Biochemist: What surface does this nanobody cover on its target, the PpiC domain of a parvulin-like PPIase from Rickettsia felis?

Structural biologist: A largely hydrophobic patch of strands, loops and helix, with aspartates alongside. All structures and outcomes here are computed, and none has been checked at the bench.

Biochemist: The target is: KEQIKVAHILVKSQKEANNIKTKLSKGGNFTKLAEESSLDKASASNGGVIGYILLNQPGQLVPEFEKKAFALKVNEVSTPVKTDFGWHIIKVLE

The starting nanobody, numbered sequentially rather than by an antibody scheme, is: QVQLQESGGGLVQAGGSLRLSCAASGSILSDSIVGWYRQAPGKQREFVAISRGGETKYAGSVKGRFTISRDNAKNTVYLQMNSLEPEDTAVYYCNVKDVVWGYWGQGTQVTVSA

Computed backbone of the complex, before any changes:
């Protein structure tokens, strides 16, 4: 059973998500960007950290988020992921 | 996190009504997306109704006959189903989405006889 620790930054548009990805590619701080920019208030003040998640646990994660998150390597930052809540930039922490 | 339990299904004659309930073990936030989906034997699960922030959407096949609602004080989502047709026969599933989290109930069987 695979378990990862993840964080994310939620923004309202693909353009904003691309901007976040670009800043991260240039050495930007994921924690600060999440605090400053993320629309997910539950995680934003904690650097975007969602916590530990388990693969294939029924009813835990929306499918598009889960699929992308579990395809990432540790410390890898995703391409933008669309959900019904906006656009996510995902990072696997552990 | 949130556990969902559907109830209110059963056997009903065409033209009848049923009210499905979906009880949540935790708070359903006002900006969560709540919905009902259904799956008939041999078919894929299909969208029935959703509600987000007071806005509602329905599948074309149920529009005007079904009404989704929620009671935040009771942490419960409802589906009022009127003018039921045999084609509405399916297992009905409650769904709640909260940002990255998606919760499903175990489903409740609705059977509409001719």
């Amino acid at each position: 059973k695979e378990q990862i620790k993840v964080a994310h930054i939620l923004v309202k548009s693909q353009k904003e998500a691309n901007n976040i990805k670009t800043k991260l590619s240039k050495g930007g701080n994921f924690t600060k960007l999440a605090e400053e920019s993320s629309l997910d208030k539950a995680s934003a003040s904690n650097g975007g950290v969602i916590g530990y998640i388990l693969l294939n646990q029924p009813g835990q994660l929306v499918p598009e988020f889960e699929k992308k998150a579990f395809a990432l390597k540790v410390n890898e930052v995703s391409t933008p992921v669309k959900t019904d809540f906006g656009w996510h930039i995902i990072k696997v922490l552990e | 996190q949130v556990q969902l339990q559907e109830s209110g299904g059963g056997l009903v004659q065409a033209g009848g009504s049923l009210r499905l309930s979906c009880a949540a073990s935790g708070s359903i936030l006002s900006d969560s997306i709540v919905g009902w989906y259904r799956q008939a034997p041999g078919k894929q699960r299909e969208f029935v109704a959703i509600s987000r922030g007071g806005e509602t959407k329905y599948a074309g096949s149920v529009k005007g006959r079904f009404t989704i609602s929620r009671d935040n004080a009771k942490n419960t989502v409802y589906l009022q189903m009127n003018s039921l047709e045999p084609e509405d026969t399916a297992v009905y599933y409650c769904n709640v989405k909260d940002v990255v989290w998606g919760y499903w109930g175990q489903g409740t069987q609705v059977t509409v006889s001719a």

Each round mutates the incumbent, the best design so far. The first is Ile33→Val + Arg52→Thr, in CDR1 and CDR2. Ile33 rests against target Asp84 and Phe85, while Arg52 touches Phe85 and hydrogen-bonds to Asp84's backbone. Positive, negative or null for affinity?

Structural biologist: Negative, the prediction says, with no reliable pose. Shorter side chains may not reach that target loop, though neither mutation can be blamed alone.

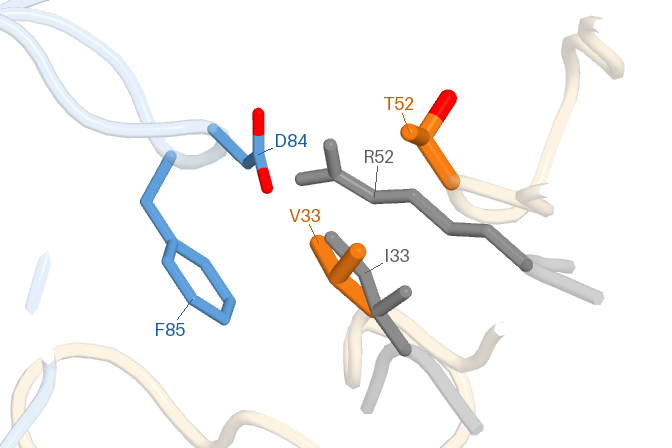
Ile33→Val + Arg52→Thr by target Asp84 and Phe85, with old side chains gray, new ones orange and target residues blue. Throughout, dashed lines are the polar contacts of just the one model drawn; the discussion ignores those that don't recur across predictions.

Biochemist: Asp98, in CDR3, only grazes target Phe85. Does Asp98→Ser damage binding?

Structural biologist: It does; predicted binding suffers and the pose becomes uncertain. So faint a contact doesn't explain why.

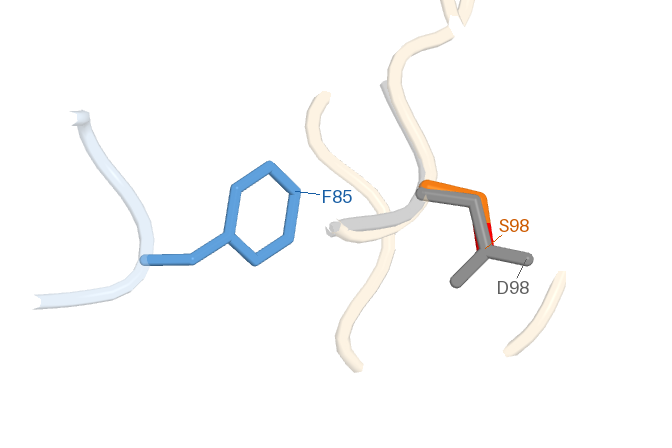
Asp98→Ser near target Phe85.

Biochemist: Ser32, in CDR1, has no lasting contact with the target. Would Ser32→Phe hurt the grip?

Structural biologist: Yes, it is expected to weaken, with no dependable pose. Perhaps the ring disturbs the binder's own loop.

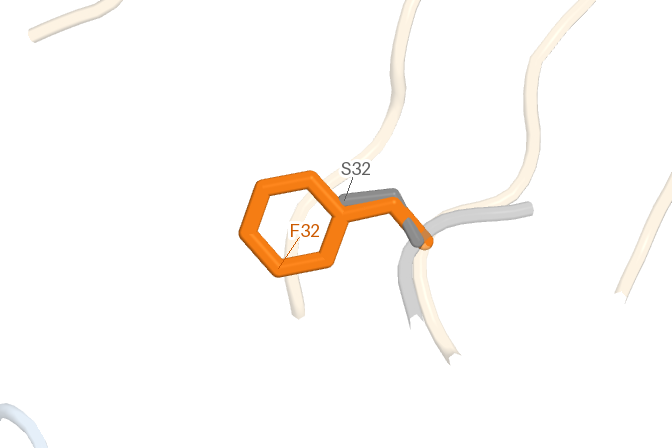
Ser32→Phe, with no target residue close enough to draw.

Biochemist: Trp101, in CDR3, lies against target Ile50, Ile53, Gln60 and Leu61. Your verdict on Trp101→His?

Structural biologist: A predicted hindrance, leaving the placement unclear. A smaller, more polar ring probably covers those greasy side chains poorly.

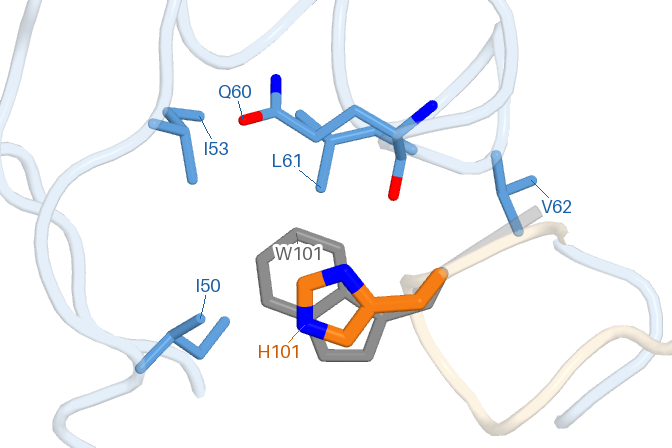
Trp101→His by target Ile50, Ile53, Gln60 and Leu61.

Biochemist: Rate Ile33→Tyr + Val100→Phe. Ile33 meets target Asp84 and Phe85. Val100, in CDR3, touches target Ile50, Leu61 and Phe65, and its backbone hydrogen-bonds to Val62's.

Structural biologist: Strongly negative, by prediction, and no convincing pose emerges. Either ring might crowd its site.

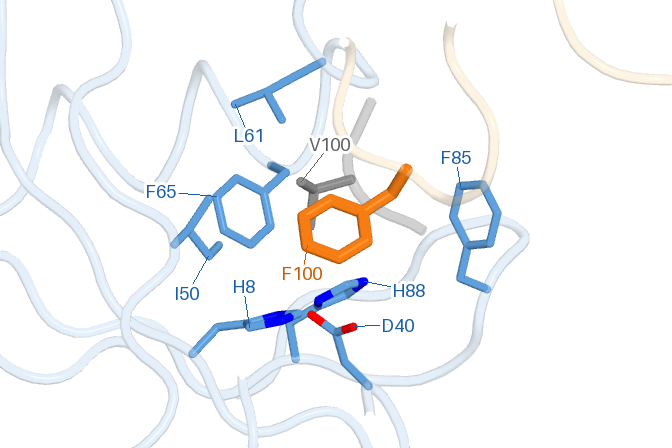
Val100→Phe among target Ile50, Leu61 and Phe65.

Biochemist: Lys97, in CDR3, contacts target Val62 and Phe85 and forms a salt bridge with Asp84; Trp101 covers the patch around target Ile50. Assess whether Lys97→Tyr + Trp101→Asn damages binding.

Structural biologist: It does, badly, in the model, which settles on no pose. Losing the charge, the broad hydrophobic ring or both could be responsible.

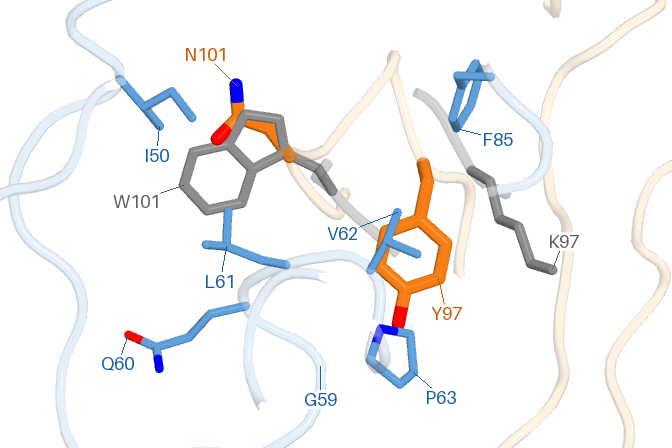
Lys97→Tyr + Trp101→Asn near target Ile50, Leu61, Val62 and Phe85.

Biochemist: Tyr103, in CDR3, just brushes target Gly59. Would Tyr103→Gln loosen the hold?

Structural biologist: Yes, computed binding weakens, without a trustworthy pose. That marginal contact says little; the ring may support CDR3 itself.

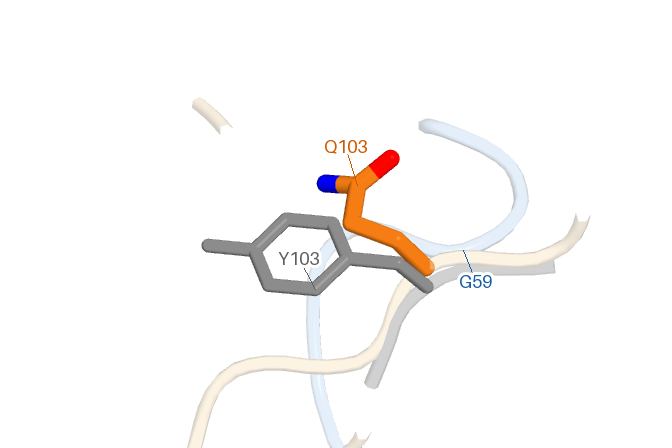
Tyr103→Gln beside target Gly59.

Biochemist: Back to Asp98, at the fringe of target Phe85. Is Asp98→Tyr a help, a hindrance or neither?

Structural biologist: A predicted help, and it becomes the incumbent. Tyr98 still only skims Phe85, while Lys97 loses target Phe85 and Val100 loses target Ile50, so contacts don't explain the gain. Nor does simply removing the charge, since serine fared worse. The ring may favor a useful loop shape.

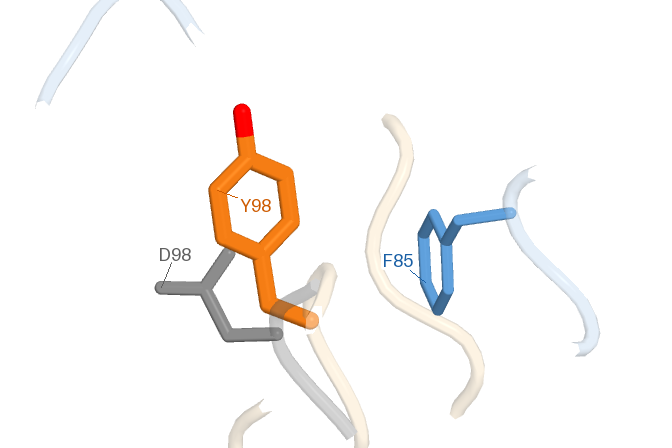
Asp98→Tyr near target Phe85.

Biochemist: Lys97 now touches target Val62 and pairs with Asp84. How do you rate Lys97→Glu?

Structural biologist: Negative, most likely. Glu97 keeps the Val62 contact but brings a negative charge close to Asp84, presumably turning attraction into repulsion.

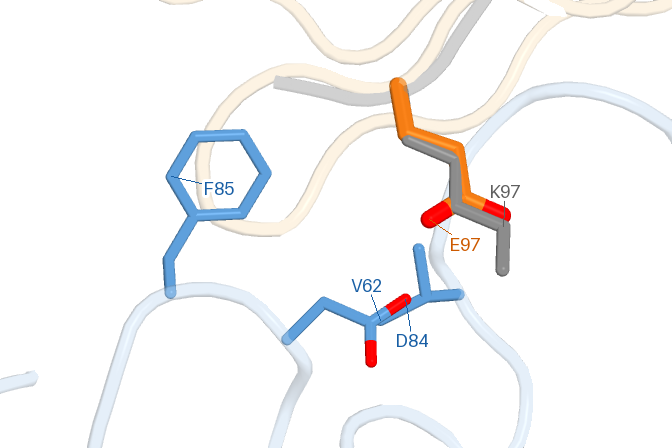
Lys97→Glu by target Val62, Asp84 and Phe85.

Biochemist: Does Ile33→Thr + Lys97→Arg damage binding? Ile33 sits on target Asp84 and Phe85, and Lys97 on Val62, with its bridge to Asp84.

Structural biologist: It does; predicted binding suffers greatly, and no firm pose remains. Arginine keeps the charge, so its bulkier tip or the lost hydrophobic surface at position 33 may matter.

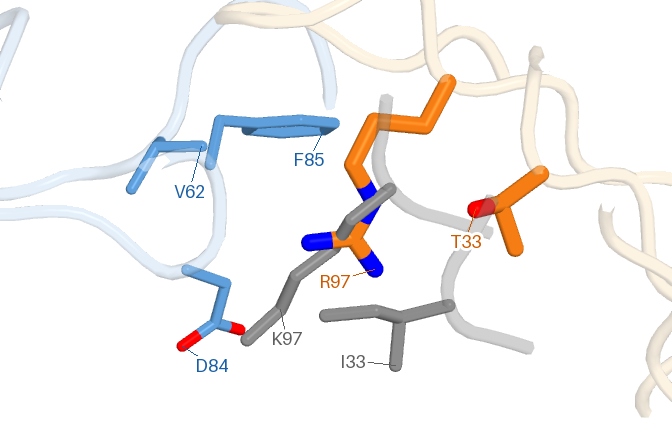
Ile33→Thr + Lys97→Arg by target Val62, Asp84 and Phe85.

Biochemist: Would Ile33→His alone, at that same contact with target Asp84 and Phe85, hurt the grip?

Structural biologist: Yes, modelled binding weakens. His33 touches both residues still, and Arg52 trades its hydrogen bond to Asp84's backbone for a salt bridge. Isoleucine's shape and nonpolar surface seem to suit Phe85 better.

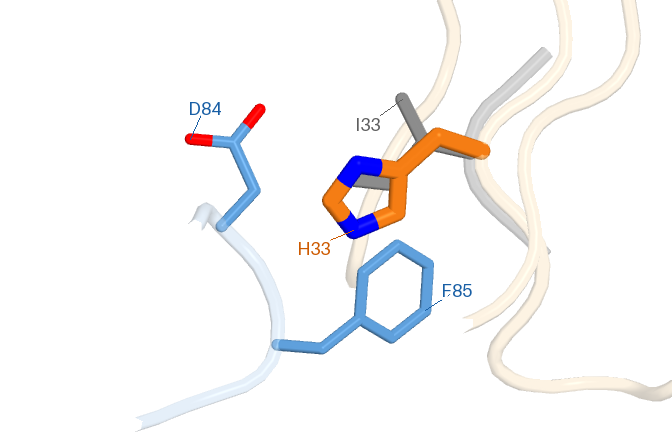
Ile33→His against target Asp84 and Phe85.

Biochemist: Gly102, in CDR3, makes a backbone hydrogen bond with target Gln60. What is your verdict on Gly102→Ser?

Structural biologist: A help, the model says, so it joins Tyr98 in the incumbent. Ser102 keeps that bond and adds contact with target Leu61 and Val62. Lys97 regains target Phe85, and Val100 reaches target His8 and Ile50. The closer fit apparently outweighs losing Lys97's salt bridge and Trp101's contact with target Gln60.

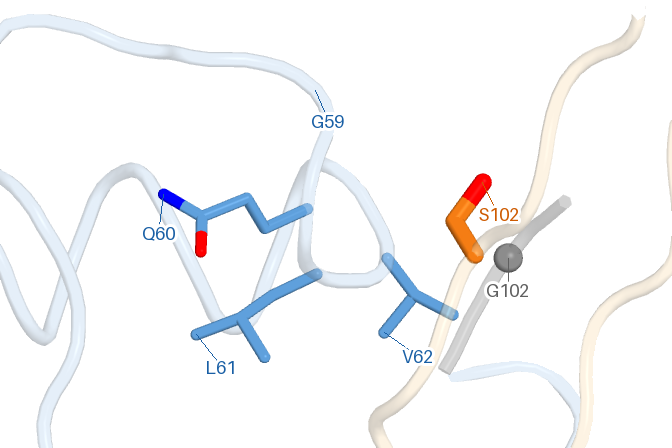
Gly102→Ser beside target Gln60, Leu61 and Val62.

Biochemist: Rate Ser30→Arg + Val100→Thr. Ser30, in CDR1, has no stable target contact. Val100 nestles among target His8, Ile50, Leu61 and Phe65, its backbone bonded to Val62's.

Structural biologist: Positive, most likely, and both are carried forward. Arg30 makes no persistent contact either, and Thr100 keeps everything except Leu61. Threonine retains valine's branched shape, and its hydroxyl might suit nearby His8, but I can't divide the credit.

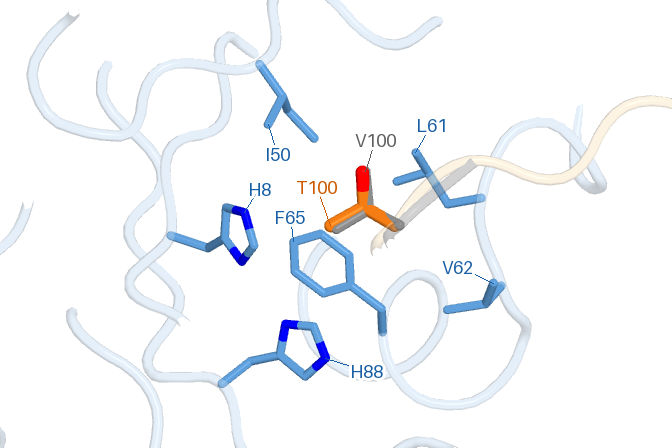
Val100→Thr among target His8, Ile50, Leu61 and Phe65.

Biochemist: Thr100 now touches target His8, Ile50 and Phe65 and bonds to Val62. Is Thr100→Met damaging?

Structural biologist: It is; computed binding suffers. Met100 keeps the bond but swaps His8 for Leu61. Lys97 recovers its salt bridge yet leaves target Val62 and Phe85, and Ser102 leaves target Leu61. The longer chain probably unseats its neighbors.

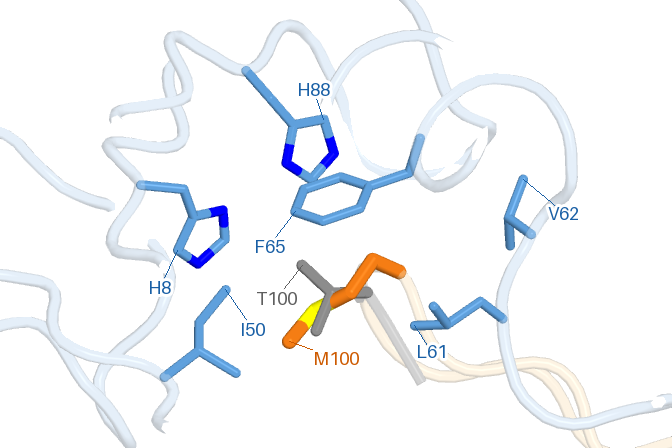
Thr100→Met among target His8, Ile50, Leu61 and Phe65.

Biochemist: Val99, in CDR3, leans on target Asp40. Would Val99→Arg hurt the hold?

Structural biologist: Yes, it is predicted to weaken sharply. Arg99 touches Asp40 without forming a salt bridge. Arg52 gains one with target Asp84, but Thr100 loses target Ile50. A long, charged side chain may be costly to bury here.

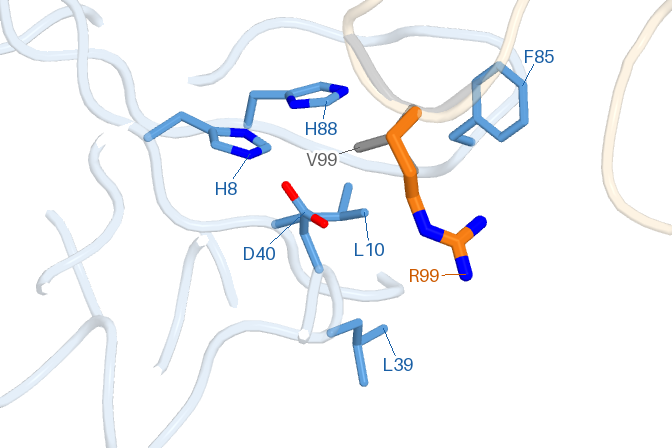
Val99→Arg near target His8, Leu10, Asp40 and Phe85.

Biochemist: And your verdict on Thr100→Gln, where threonine meets target His8, Ile50, Phe65 and Val62's backbone?

Structural biologist: A hindrance, as modelled. Like methionine, Gln100 keeps the backbone bond and exchanges His8 for Leu61, while Lys97 loses target Phe85. Polar and nonpolar replacements both fall short, which suggests that length is the problem.

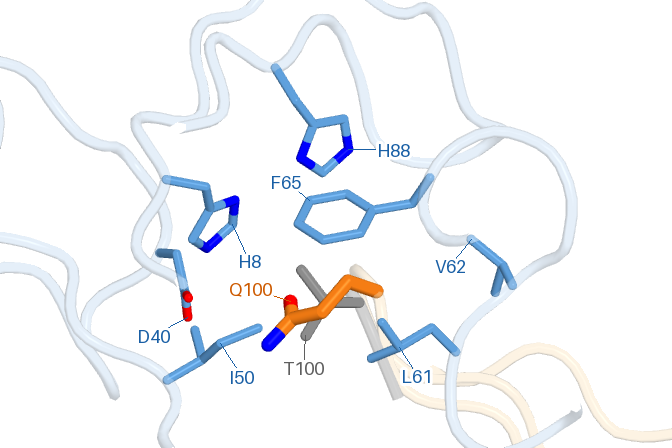
Thr100→Gln among target His8, Ile50, Leu61 and Phe65.

Biochemist: With Val99 resting on target Asp40, how does Val99→Leu rate for affinity?

Structural biologist: Null, most likely, so valine stays. Leu99 touches Asp40 and also target Phe85, to no evident benefit. The site seems to tolerate a somewhat larger nonpolar group.

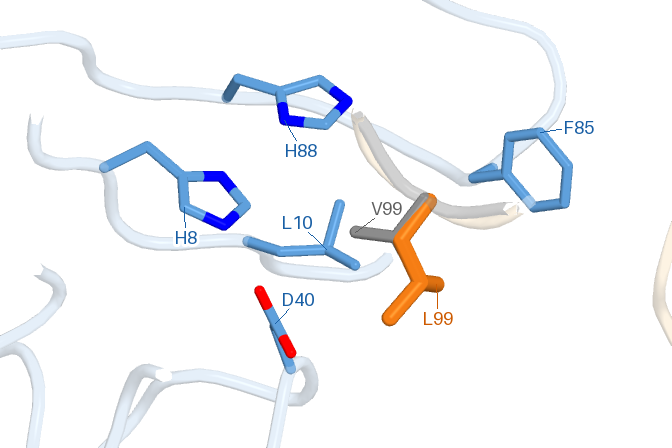
Val99→Leu near target Asp40 and Phe85.

Biochemist: Assess Thr100→Glu + Ser102→His. Thr100 contacts target His8, Ile50 and Phe65, Ser102 contacts target Leu61, and their backbones bond to Val62 and Gln60 respectively. Does binding suffer?

Structural biologist: Severely, by prediction, and the pose is left in doubt. Glutamate would put a long, charged chain among mostly hydrophobic residues, and histidine may be too bulky; either could disrupt the backbone pairing.

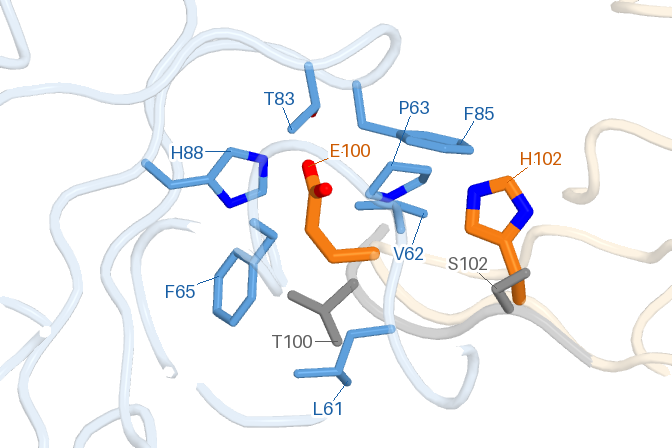
Thr100→Glu + Ser102→His laid onto the earlier design's pose, near target Leu61, Val62 and Phe65.

Biochemist: Which design comes out best overall?

Structural biologist: The one carrying Ser30→Arg + Asp98→Tyr + Val100→Thr + Gly102→Ser. It is predicted to bind far better than the start, with a confidently modelled interface.

Its sequence is: QVQLQESGGGLVQAGGSLRLSCAASGSILRDSIVGWYRQAPGKQREFVAISRGGETKYAGSVKGRFTISRDNAKNTVYLQMNSLEPEDTAVYYCNVKYVTWSYWGQGTQVTVSA

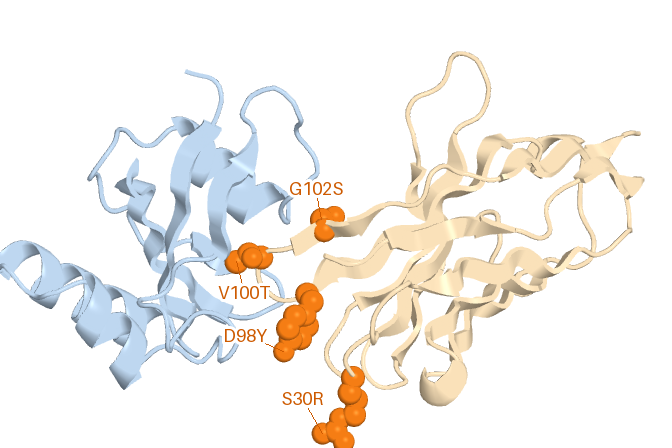
The whole final complex, target pale blue and binder pale orange, with side chains that differ from the start as orange spheres.

Biochemist: So what does this target want from a binder?

Structural biologist: The predictions favor a CDR3 whose backbone pairs with target Gln60 and Val62. Along it, they favor a short, branched residue at 100 against target His8, Ile50 and Phe65, tryptophan at 101 over target Ile50, Ile53 and Leu61, and serine at 102. Binder position 99 suits valine or leucine, and tyrosines at 98 and 103 help despite scant contact. Ile33, Arg52 and Lys97 gather around target Phe85, with Arg52 also bonding to Asp84's backbone, and close packing there seems to count for more than a salt bridge.

They disfavor phenylalanine at binder position 32, histidine at 33 or 101, a negative charge at 97, arginine at 99 and long side chains at 100.